Changing a nanobody against a DinB family protein

The target is a bacterial DinB family protein: MVQRPPEVWMRGAIPGYPALLQPVVHSLLQSLEEVQRHIASVDPERLWARPHGAASAGYHVGHAAGSLDRLLTYARGEQLSAAQFAALKQEGEPDMAPDAAIRLADEFARAIERGLAQVSETSEWTLGEPRAVGRAQLPSTVLGLLFHAAEHTQRHMGQMVITLKIVG

The starting nanobody, numbered sequentially rather than by an antibody scheme, is: QVQLQESGGGLVQAGGSLRLSCAASGSLDDFKYLGWYRQAPGKEREQVAGILLRSVTFYADSVKGRFTISRDNDTVYLQMNSLKPEDTAVYYCAAHLYFGTSGRSDYYYWGQGTQVTVSS

Co-folded model of the target and the binder:
């Protein structure tokens, strides 16, 4: 049996990404590994259980995928589409099908892949460019949004893990 | 476990093209990174091109615009156009079980290599 490797940040540079974006890439990939390790075998009752009224593990994974998509849209200098707003309104609806966890993990993996593709096309020279967030036009930068997209995703992975332990 | 076998190498004149193939003995779906590496005589093995996950491609600066990596089921390809004498090397296919590529050869499955020689 192959030993599980250390966390992604300890595994050196990821090919195809500049040094300044390596922390973003490492965090996104670590989040993907956490979902794949913890979600794939979870039955729907555990997936959607809400311990003491806190959010479910399924919510955390689905919200992280949706939030990643939206934050990366802002990093491109774009506003959210009507379809993205509609998807946001439906985040966290329980799916009790026997394969719900597998499908949720795949949706999360696809969101990570789209984010990694966008980061690979992001020039280091643009990282300081101003970006506006949401209807309030809150000020940020390309790097600020990319970093927040990665750390916010990873923060929800931590909440997903502890939620599964509590409901287990 | 998977075995990788490269083919398509050979001798070609500068400016020519070659297409390398890497056939896997089993499914590549569980691998996180699929790539081509090369090693010229007296030099260290270097990354040439790769596919991260299923769709995120990258290329070494020295081959951008000339080489294209692709995958069809359990076969990985490297299309090499506008070849130069400095592209002469043994080309290796690799599949990595985990993210990250530095330092840990036991996470990798390697092919035997195929020689590419570009004459001026």
């Amino acid at each position: 049996m192959v030993q599980r490797p250390p966390e992604v940040w300890m595994r050196g540079a990821i090919p195809g990404y500049p040094a300044l974006l390596q922390p973003v890439v490492h965090s996104l990939l670590q989040s993907l590994e956490e979902v794949q390790r913890h979600i794939a075998s979870v039955d729907p009752e555990r997936l959607w259980a809400r311990p003491h009224g806190a959010a479910s593990a399924g919510y955390h994974v689905g919200h992280a995928a949706g939030s990643l998509d939206r934050l990366l849209t802002y990093a491109r200098g774009e506003q959210l589409s009507a379809a993205q707003f509609a998807a946001l309104k439906q985040e966290g609806e329980p799916d009790m099908a026997p394969d719900a966890a597998i499908r949720l993990a795949d949706e999360f993996a696809r969101a990570i892949e789209r984010g990694l593709a966008q980061v690979s096309e992001t020039s280091e020279w643009t990282l300081g460019e101003p970006r506006a967030v949401g209807r309030a036009q809150l000020p940020s930068t390309v790097l600020g949004l990319l970093f927040h997209a990665a750390e916010h995703t990873q923060r929800h992975m931590g909440q997903m893990v502890i939620t599964l332990k509590i409901v287990g | 476990q998977v075995q990788l076998q490269e083919s398509g190498g050979g001798l070609v004149q500068a400016g020519g093209s070659l297409r390398l193939s890497c056939a896997a003995s089993g499914s590549l779906d569980d691998f996180k990174y699929l790539g081509w590496y090369r090693q010229a005589p007296g030099k260290e093995r270097e990354q040439v091109a790769g596919i991260l996950l299923r769709s995120v491609t990258f290329y070494a600066d020295s081959v951008k615009g000339r080489f294209t990596i692709s995958r069809d089921n359990d076969t990985v390809y490297l299309q090499m156009n506008s070849l130069k004498p400095e592209d002469t090397a043994v080309y290796y296919c690799a599949a990595h079980l985990y993210f990250g590529t530095s330092g840990r050869s036991d996470y990798y499955y390697w092919g035997q290599g195929t020689q590419v020689t570009v004459s001026s």

All structures and binding effects here are computed predictions, and experiments might show something different.

1. Problem: The first mutant combines S55R in CDR2 with Y107P in CDR3. The binder's Ser55 hydrogen-bonds to target Glu113, and its Tyr107 rests against target Pro5. Describe the predicted binding consequence. Solution: Decline. Arg55 forms a salt bridge with Glu113, but Pro107 makes no lasting contact. The binder shifts, and its Phe99 loses a backbone hydrogen bond to target Arg11. Either change could be responsible, and the starting design remains the parent sequence.

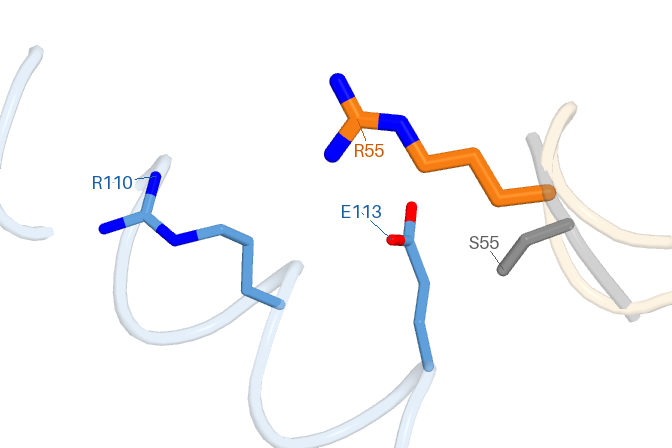
S55R beside target Arg110 and Glu113, with the old side chain gray, the new one orange and the target's residues blue. Here and below, any dashes link polar atoms that lie close in one sampled model; only those that persist from model to model count as bonds in the text.

2. Problem: This mutant pairs F58H in CDR2 with Y98R in CDR3. The binder's Phe58 lies against target Pro15 and Gly16, and its Tyr98 against Pro5. Do the changes compromise predicted recognition of the target? Solution: No, recognition is essentially unaffected. His58 keeps Gly16, though not Pro15, and Arg98 still meets Pro5. Both positions seem to tolerate more polar side chains, but neither change is kept.

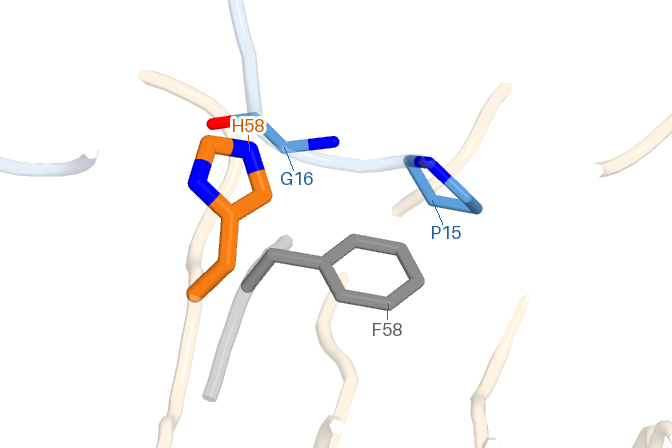
F58H with target Pro15 and Gly16.

3. Problem: The binder's Leu53, in CDR2, nestles against Leu32 and Glu113, both in target helices. Predict the consequence of L53R for target engagement. Solution: Probably much weaker engagement. The mutant cannot be placed reliably on the target, so its contacts are unknown. A long, charged side chain likely suits the greasy surface of Leu32 poorly, even with an acid nearby.

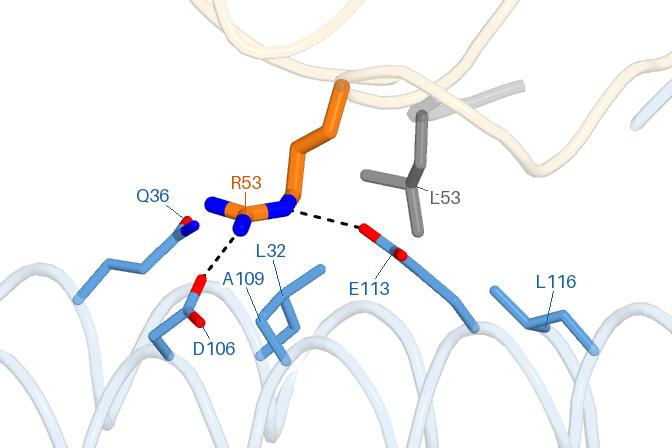
L53R among target residues including Leu32, Gln36, Glu113 and Leu116.

4. Problem: F58E replaces the binder ring that covers target Pro15 and Gly16 with an acid. Describe the expected binding consequence. Solution: Decline. The loss is large, and no dependable bound arrangement emerges. Since histidine is tolerated here in mutant 2, the likely trouble is negative charge: proline and glycine offer a carboxylate little to repay the water it must shed.

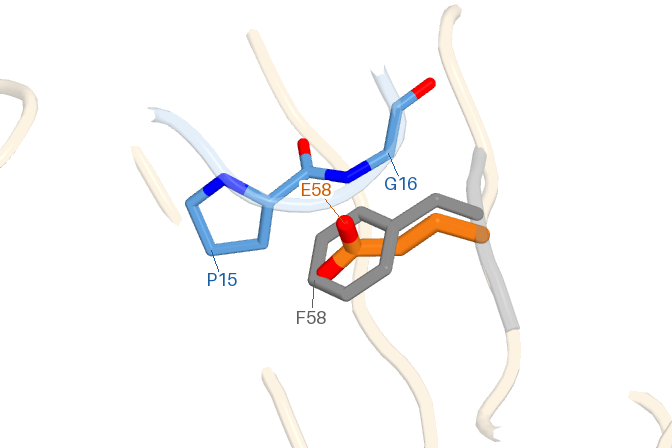
F58E with target Pro15 and Gly16.

5. Problem: The binder's Arg54, in CDR2, sits close to the similarly charged target Arg110. Does R54Q compromise predicted recognition? Solution: No, recognition stays about the same. Gln54 touches target Glu113 and makes a backbone hydrogen bond with it. Removing the neighboring positive charge brings no clear gain, so any repulsion is probably mild. The parent sequence keeps Arg54.

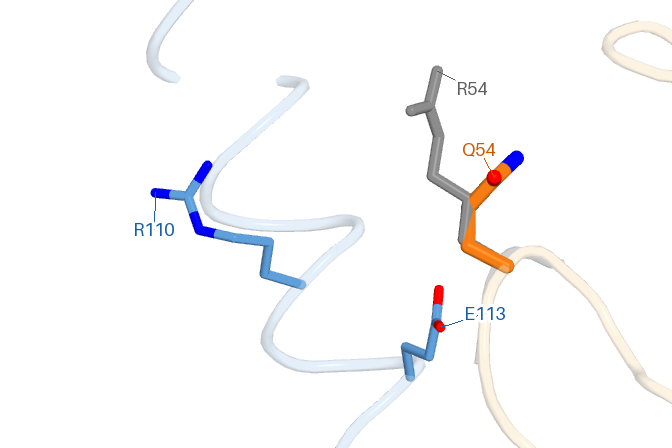
R54Q near target Arg110 and Glu113.

6. Problem: Y107F removes the hydroxyl from the binder ring that leans on target Pro5. Predict the consequence for engagement. Solution: Probably no change in engagement. Phe107 meets Pro5 just as tyrosine does, which suggests that the ring supplies this contact and the hydroxyl adds little. Tyr107 stays.

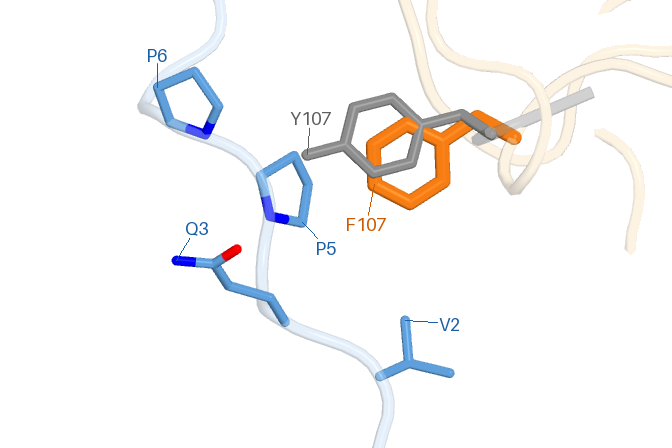
Y107F beside target Val2, Gln3, Pro5 and Pro6.

7. Problem: The binder's Gly100, in CDR3, only grazes Arg11 and Ile14 in a target loop. Describe the predicted binding consequence of G100R. Solution: Decline. It is a steep one, leaving no trustworthy model of the complex. Glycine may be needed for its small size or its backbone freedom, and arginine also brings positive charge toward target Arg11.

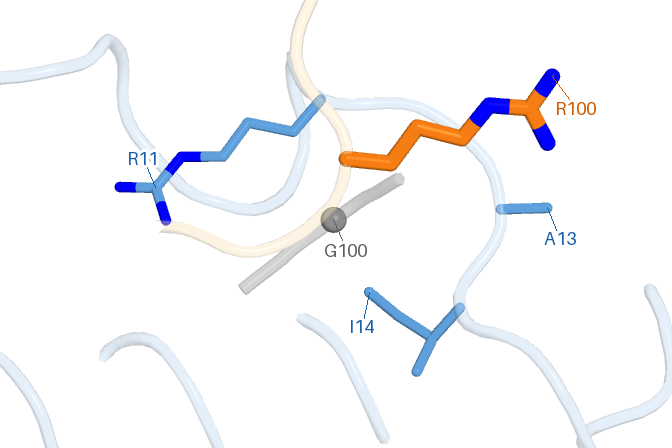
G100R with target Arg11, Ala13 and Ile14.

8. Problem: This mutant joins S55G to T101R. The binder's Ser55 hydrogen-bonds to target Glu113, while its Thr101, in CDR3, brushes target Arg11 and Ala13. Do the changes compromise predicted recognition? Solution: Yes, severely, and the binder's placement becomes uncertain. Glycine gives up the serine hydroxyl, and arginine adds bulk and charge near Arg11. Both are plausible causes, but this mutant cannot separate them.

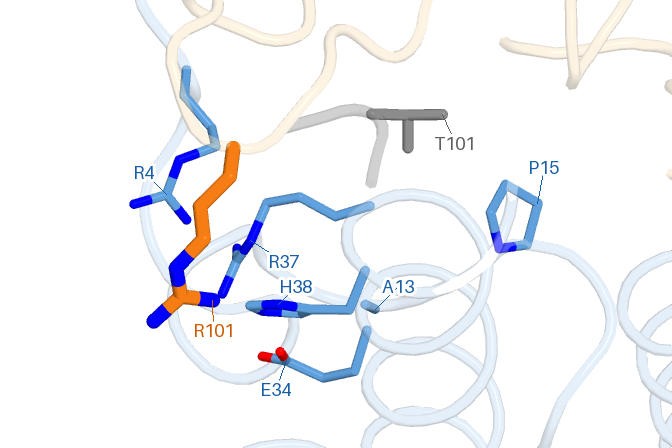
T101R, with the mutant laid onto the parent sequence's bound position, near target residues including Arg4, Ala13, Glu34 and Arg37.

9. Problem: The binder's Val56, in CDR2, sits against Leu116 and Ala117 on a target helix. Predict the consequence of V56S for engagement. Solution: Probably weaker engagement. Ser56 hardly reaches those residues, and the binder's Ser55 loses its hydrogen bond to target Glu113. A small, polar side chain apparently leaves this hydrophobic patch poorly covered.

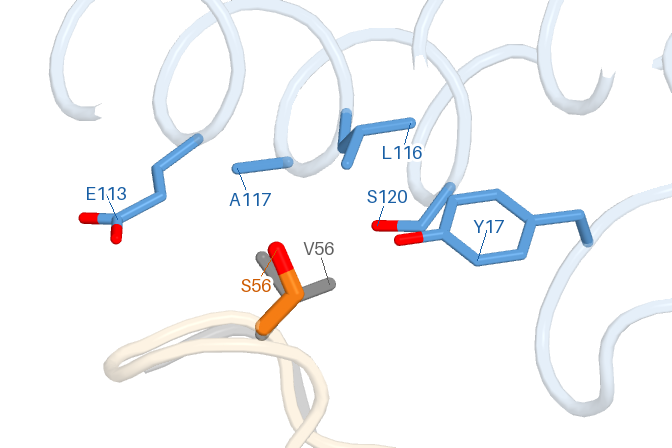
V56S facing target Tyr17, Glu113, Leu116, Ala117 and Ser120.

10. Problem: The binder's Ser102, in CDR3, makes only glancing contact with target Arg11. Describe the predicted binding consequence of S102A. Solution: Improvement. Ala102 settles against Arg11, and their backbones form a hydrogen bond. Elsewhere, the binder's Phe58 trades target Pro15 for Ser120. Without a hydroxyl that needs a partner, the binder's loop can probably sit more snugly against the target's. This mutant becomes the parent sequence.

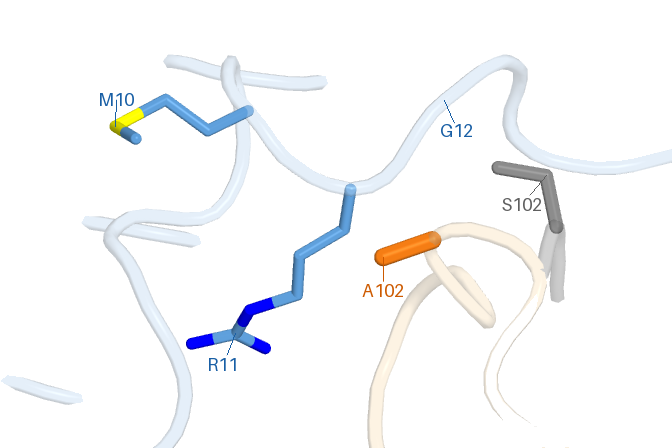
S102A beside target Met10, Arg11 and Gly12.

11. Problem: G100N puts an uncharged amide at the binder glycine that skims target Arg11 and Ile14. Does it compromise predicted recognition? Solution: Yes, recognition is compromised. Asn100 hydrogen-bonds to the backbone of target Ala13, but the binder's Phe99 loses its backbone bond to Arg11. Arginine and asparagine both fare worse than glycine, so space or loop shape probably matters beyond charge alone.

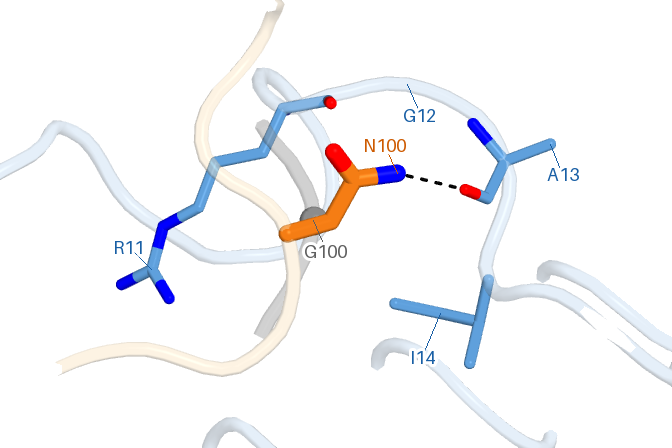
G100N along the target loop from Arg11 to Ile14.

12. Problem: In the current parent sequence, the backbone of Thr101 hydrogen-bonds to that of target Arg11. Predict the consequence of T101G for engagement. Solution: Probably weaker engagement. Gly101 keeps the bond, but the binder's Ala102 no longer lies snugly against Arg11. Threonine's branched side chain may steady a stretch of loop that glycine leaves too flexible.

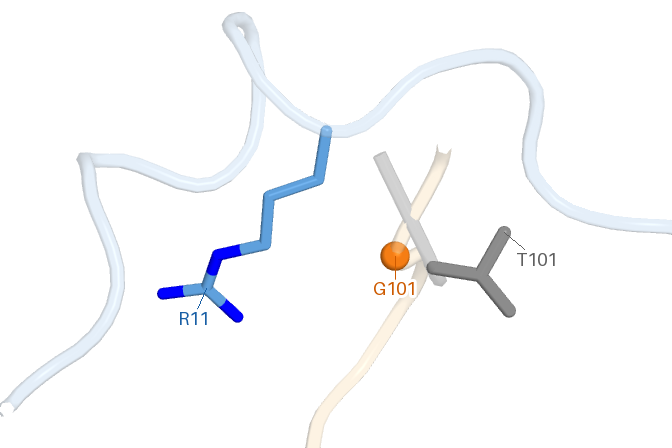
T101G next to target Arg11.

13. Problem: The binder's Phe99, in CDR3, presses against Leu29, Leu32 and Glu33 on a target helix and makes a backbone hydrogen bond with target Arg11. Describe the expected binding consequence of F99I. Solution: Decline. The drop is large. Ile99 keeps the backbone bond and Leu29 and picks up target Ile14, but loses Leu32 and Glu33. Hydrophobicity alone seems insufficient, and the site likely needs the reach and flat face of a ring.

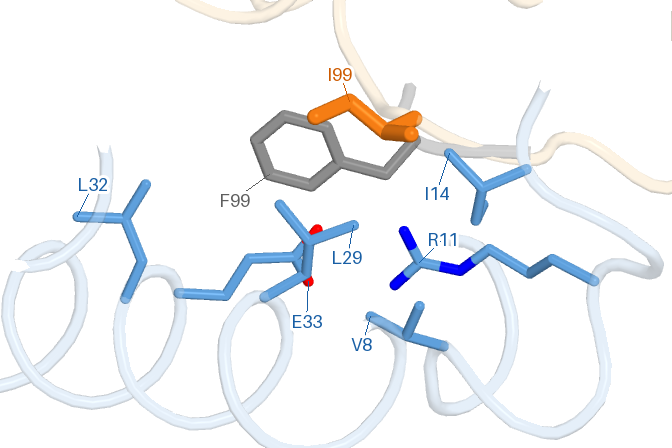
F99I amid target Val8, Arg11, Ile14, Leu29, Leu32 and Glu33.

14. Problem: This mutant combines Y33Q in CDR1 with V56I. The binder's Tyr33 rests on target Pro15, and its Val56 on target Glu113, Leu116 and Ala117. Do the changes compromise predicted recognition? Solution: No, recognition improves. Gln33 scarcely reaches Pro15, which the binder's Phe58 touches again, and Ile56 keeps valine's partners. Fuller coverage of the hydrophobic patch would fit the decline with V56S, but neither change is tested alone, so the credit cannot be assigned. Both enter the parent sequence.

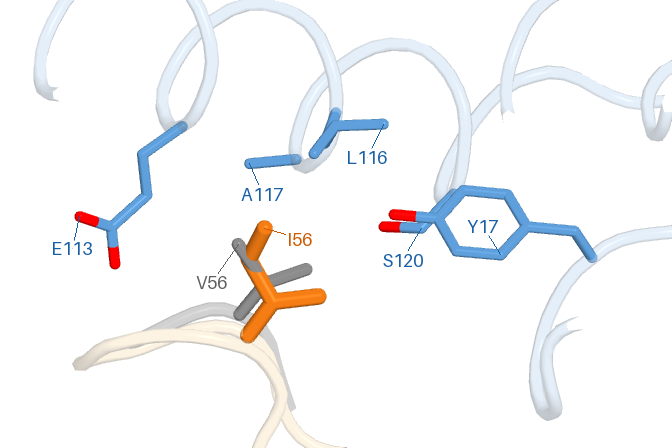
V56I facing target Tyr17, Glu113, Leu116, Ala117 and Ser120.

15. Problem: The binder's Phe58 now lies over target Pro15 and Gly16. Predict the consequence of F58N for engagement. Solution: Probably no change in engagement. Asn58 keeps both contacts, so a ring appears unnecessary. Together with the histidine and glutamate mutants, this suggests that the spot accepts polarity but not negative charge. The parent sequence retains Phe58.

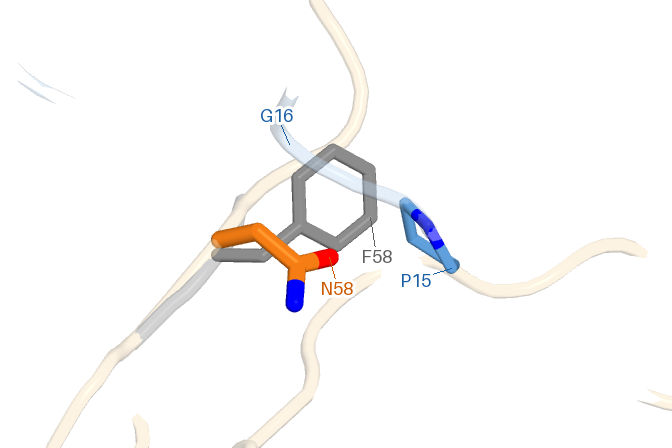
F58N with target Pro15 and Gly16.

16. Problem: The binder's Lys32, in CDR1, hydrogen-bonds to target Gln36. Describe the predicted binding consequence of K32H. Solution: Decline. His32 also bonds to Gln36, so the local contact does not explain the result. The losses appear in CDR3, where the binder's Thr101 and Ala102 give up their backbone bonds to target Arg11. The shorter, stiffer histidine may seat the binder differently.

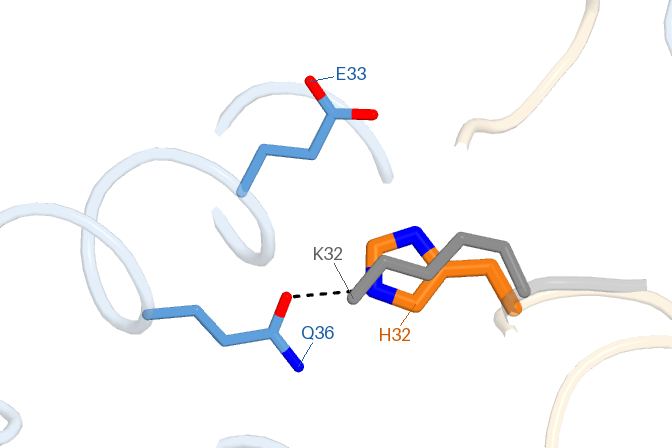
K32H near target Glu33 and Gln36.

17. Problem: The binder's Ser55 now hydrogen-bonds to target Glu113 through both side chain and backbone. Does S55Y compromise predicted recognition? Solution: No, recognition improves. Tyr55 gives up the side-chain bond, keeps the backbone one and lies against Glu113. A broad ring covering the helix surface may be worth more than serine's small polar contact. The earlier arginine and glycine here came with other changes, so they offer no clean comparison. This mutant becomes the parent sequence.

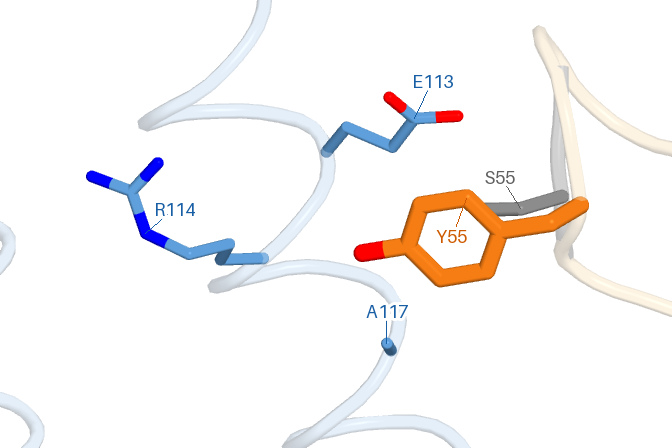
S55Y beside target Glu113, Arg114 and Ala117.

18. Problem: This mutant pairs F58N with D106N in CDR3. The binder's Phe58 covers target Pro15 and Gly16, and its Asp106 just brushes target Val2. Predict the consequence for engagement. Solution: Probably no change in engagement. Asn58 holds the same contacts, and Asn106 remains at the fringe. Since F58N alone also makes little difference, the charge at position 106 seems unimportant. Neither change is kept.

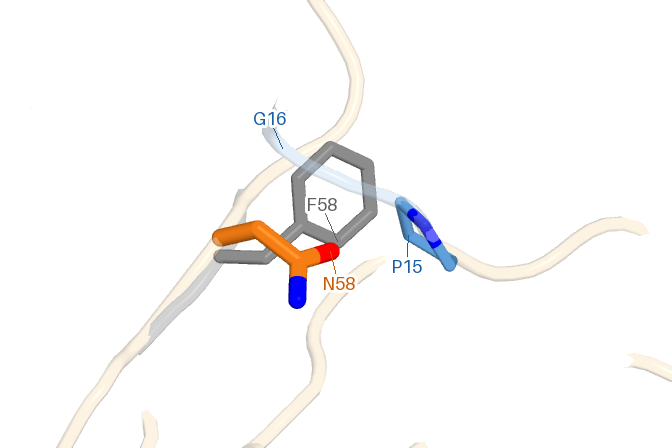
F58N against target Pro15 and Gly16.

The best design is mutant 17, which carries Y33Q, S55Y, V56I and S102A. It is predicted to bind far better than the starting design, through a confidently modelled interface: QVQLQESGGGLVQAGGSLRLSCAASGSLDDFKQLGWYRQAPGKEREQVAGILLRYITFYADSVKGRFTISRDNDTVYLQMNSLKPEDTAVYYCAAHLYFGTAGRSDYYYWGQGTQVTVSS

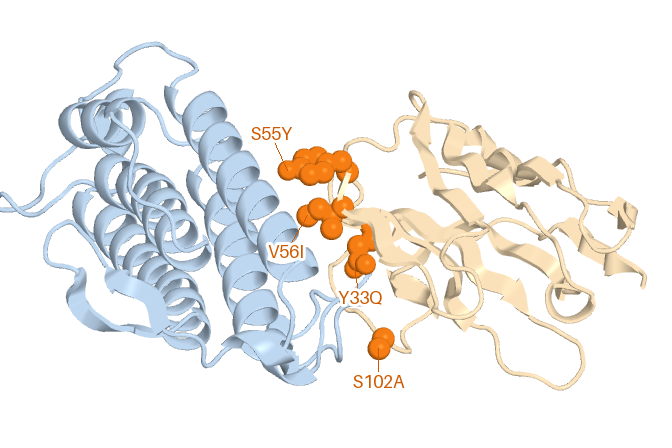
The whole final complex, with the target pale blue, the binder pale orange and the side chains that differ from the start as orange spheres.

The predictions favor a binder that covers the target's helices with nonpolar side chains. In CDR3, that means an aromatic ring at 99 against target Leu29, Leu32 and Glu33. In CDR2, it means leucine at 53 against target Leu32, tyrosine at 55 over Glu113, and a branched hydrophobic residue at 56 on Leu116 and Ala117. They also favor a compact CDR3 stretch of Gly100, Thr101 and Ala102 that meets target Arg11 backbone to backbone, and lysine over histidine at binder position 32, opposite target Gln36.

Binder positions 54, 58, 98, 106 and 107 appear more forgiving. The changes to avoid, as modelled, are arginine at 53, serine at 56, glutamate at 58, isoleucine at 99, added bulk at 100 and glycine at 101. A new hydrogen bond or salt bridge is no guarantee of better predicted binding, especially when the backbone bonds to target Arg11 suffer.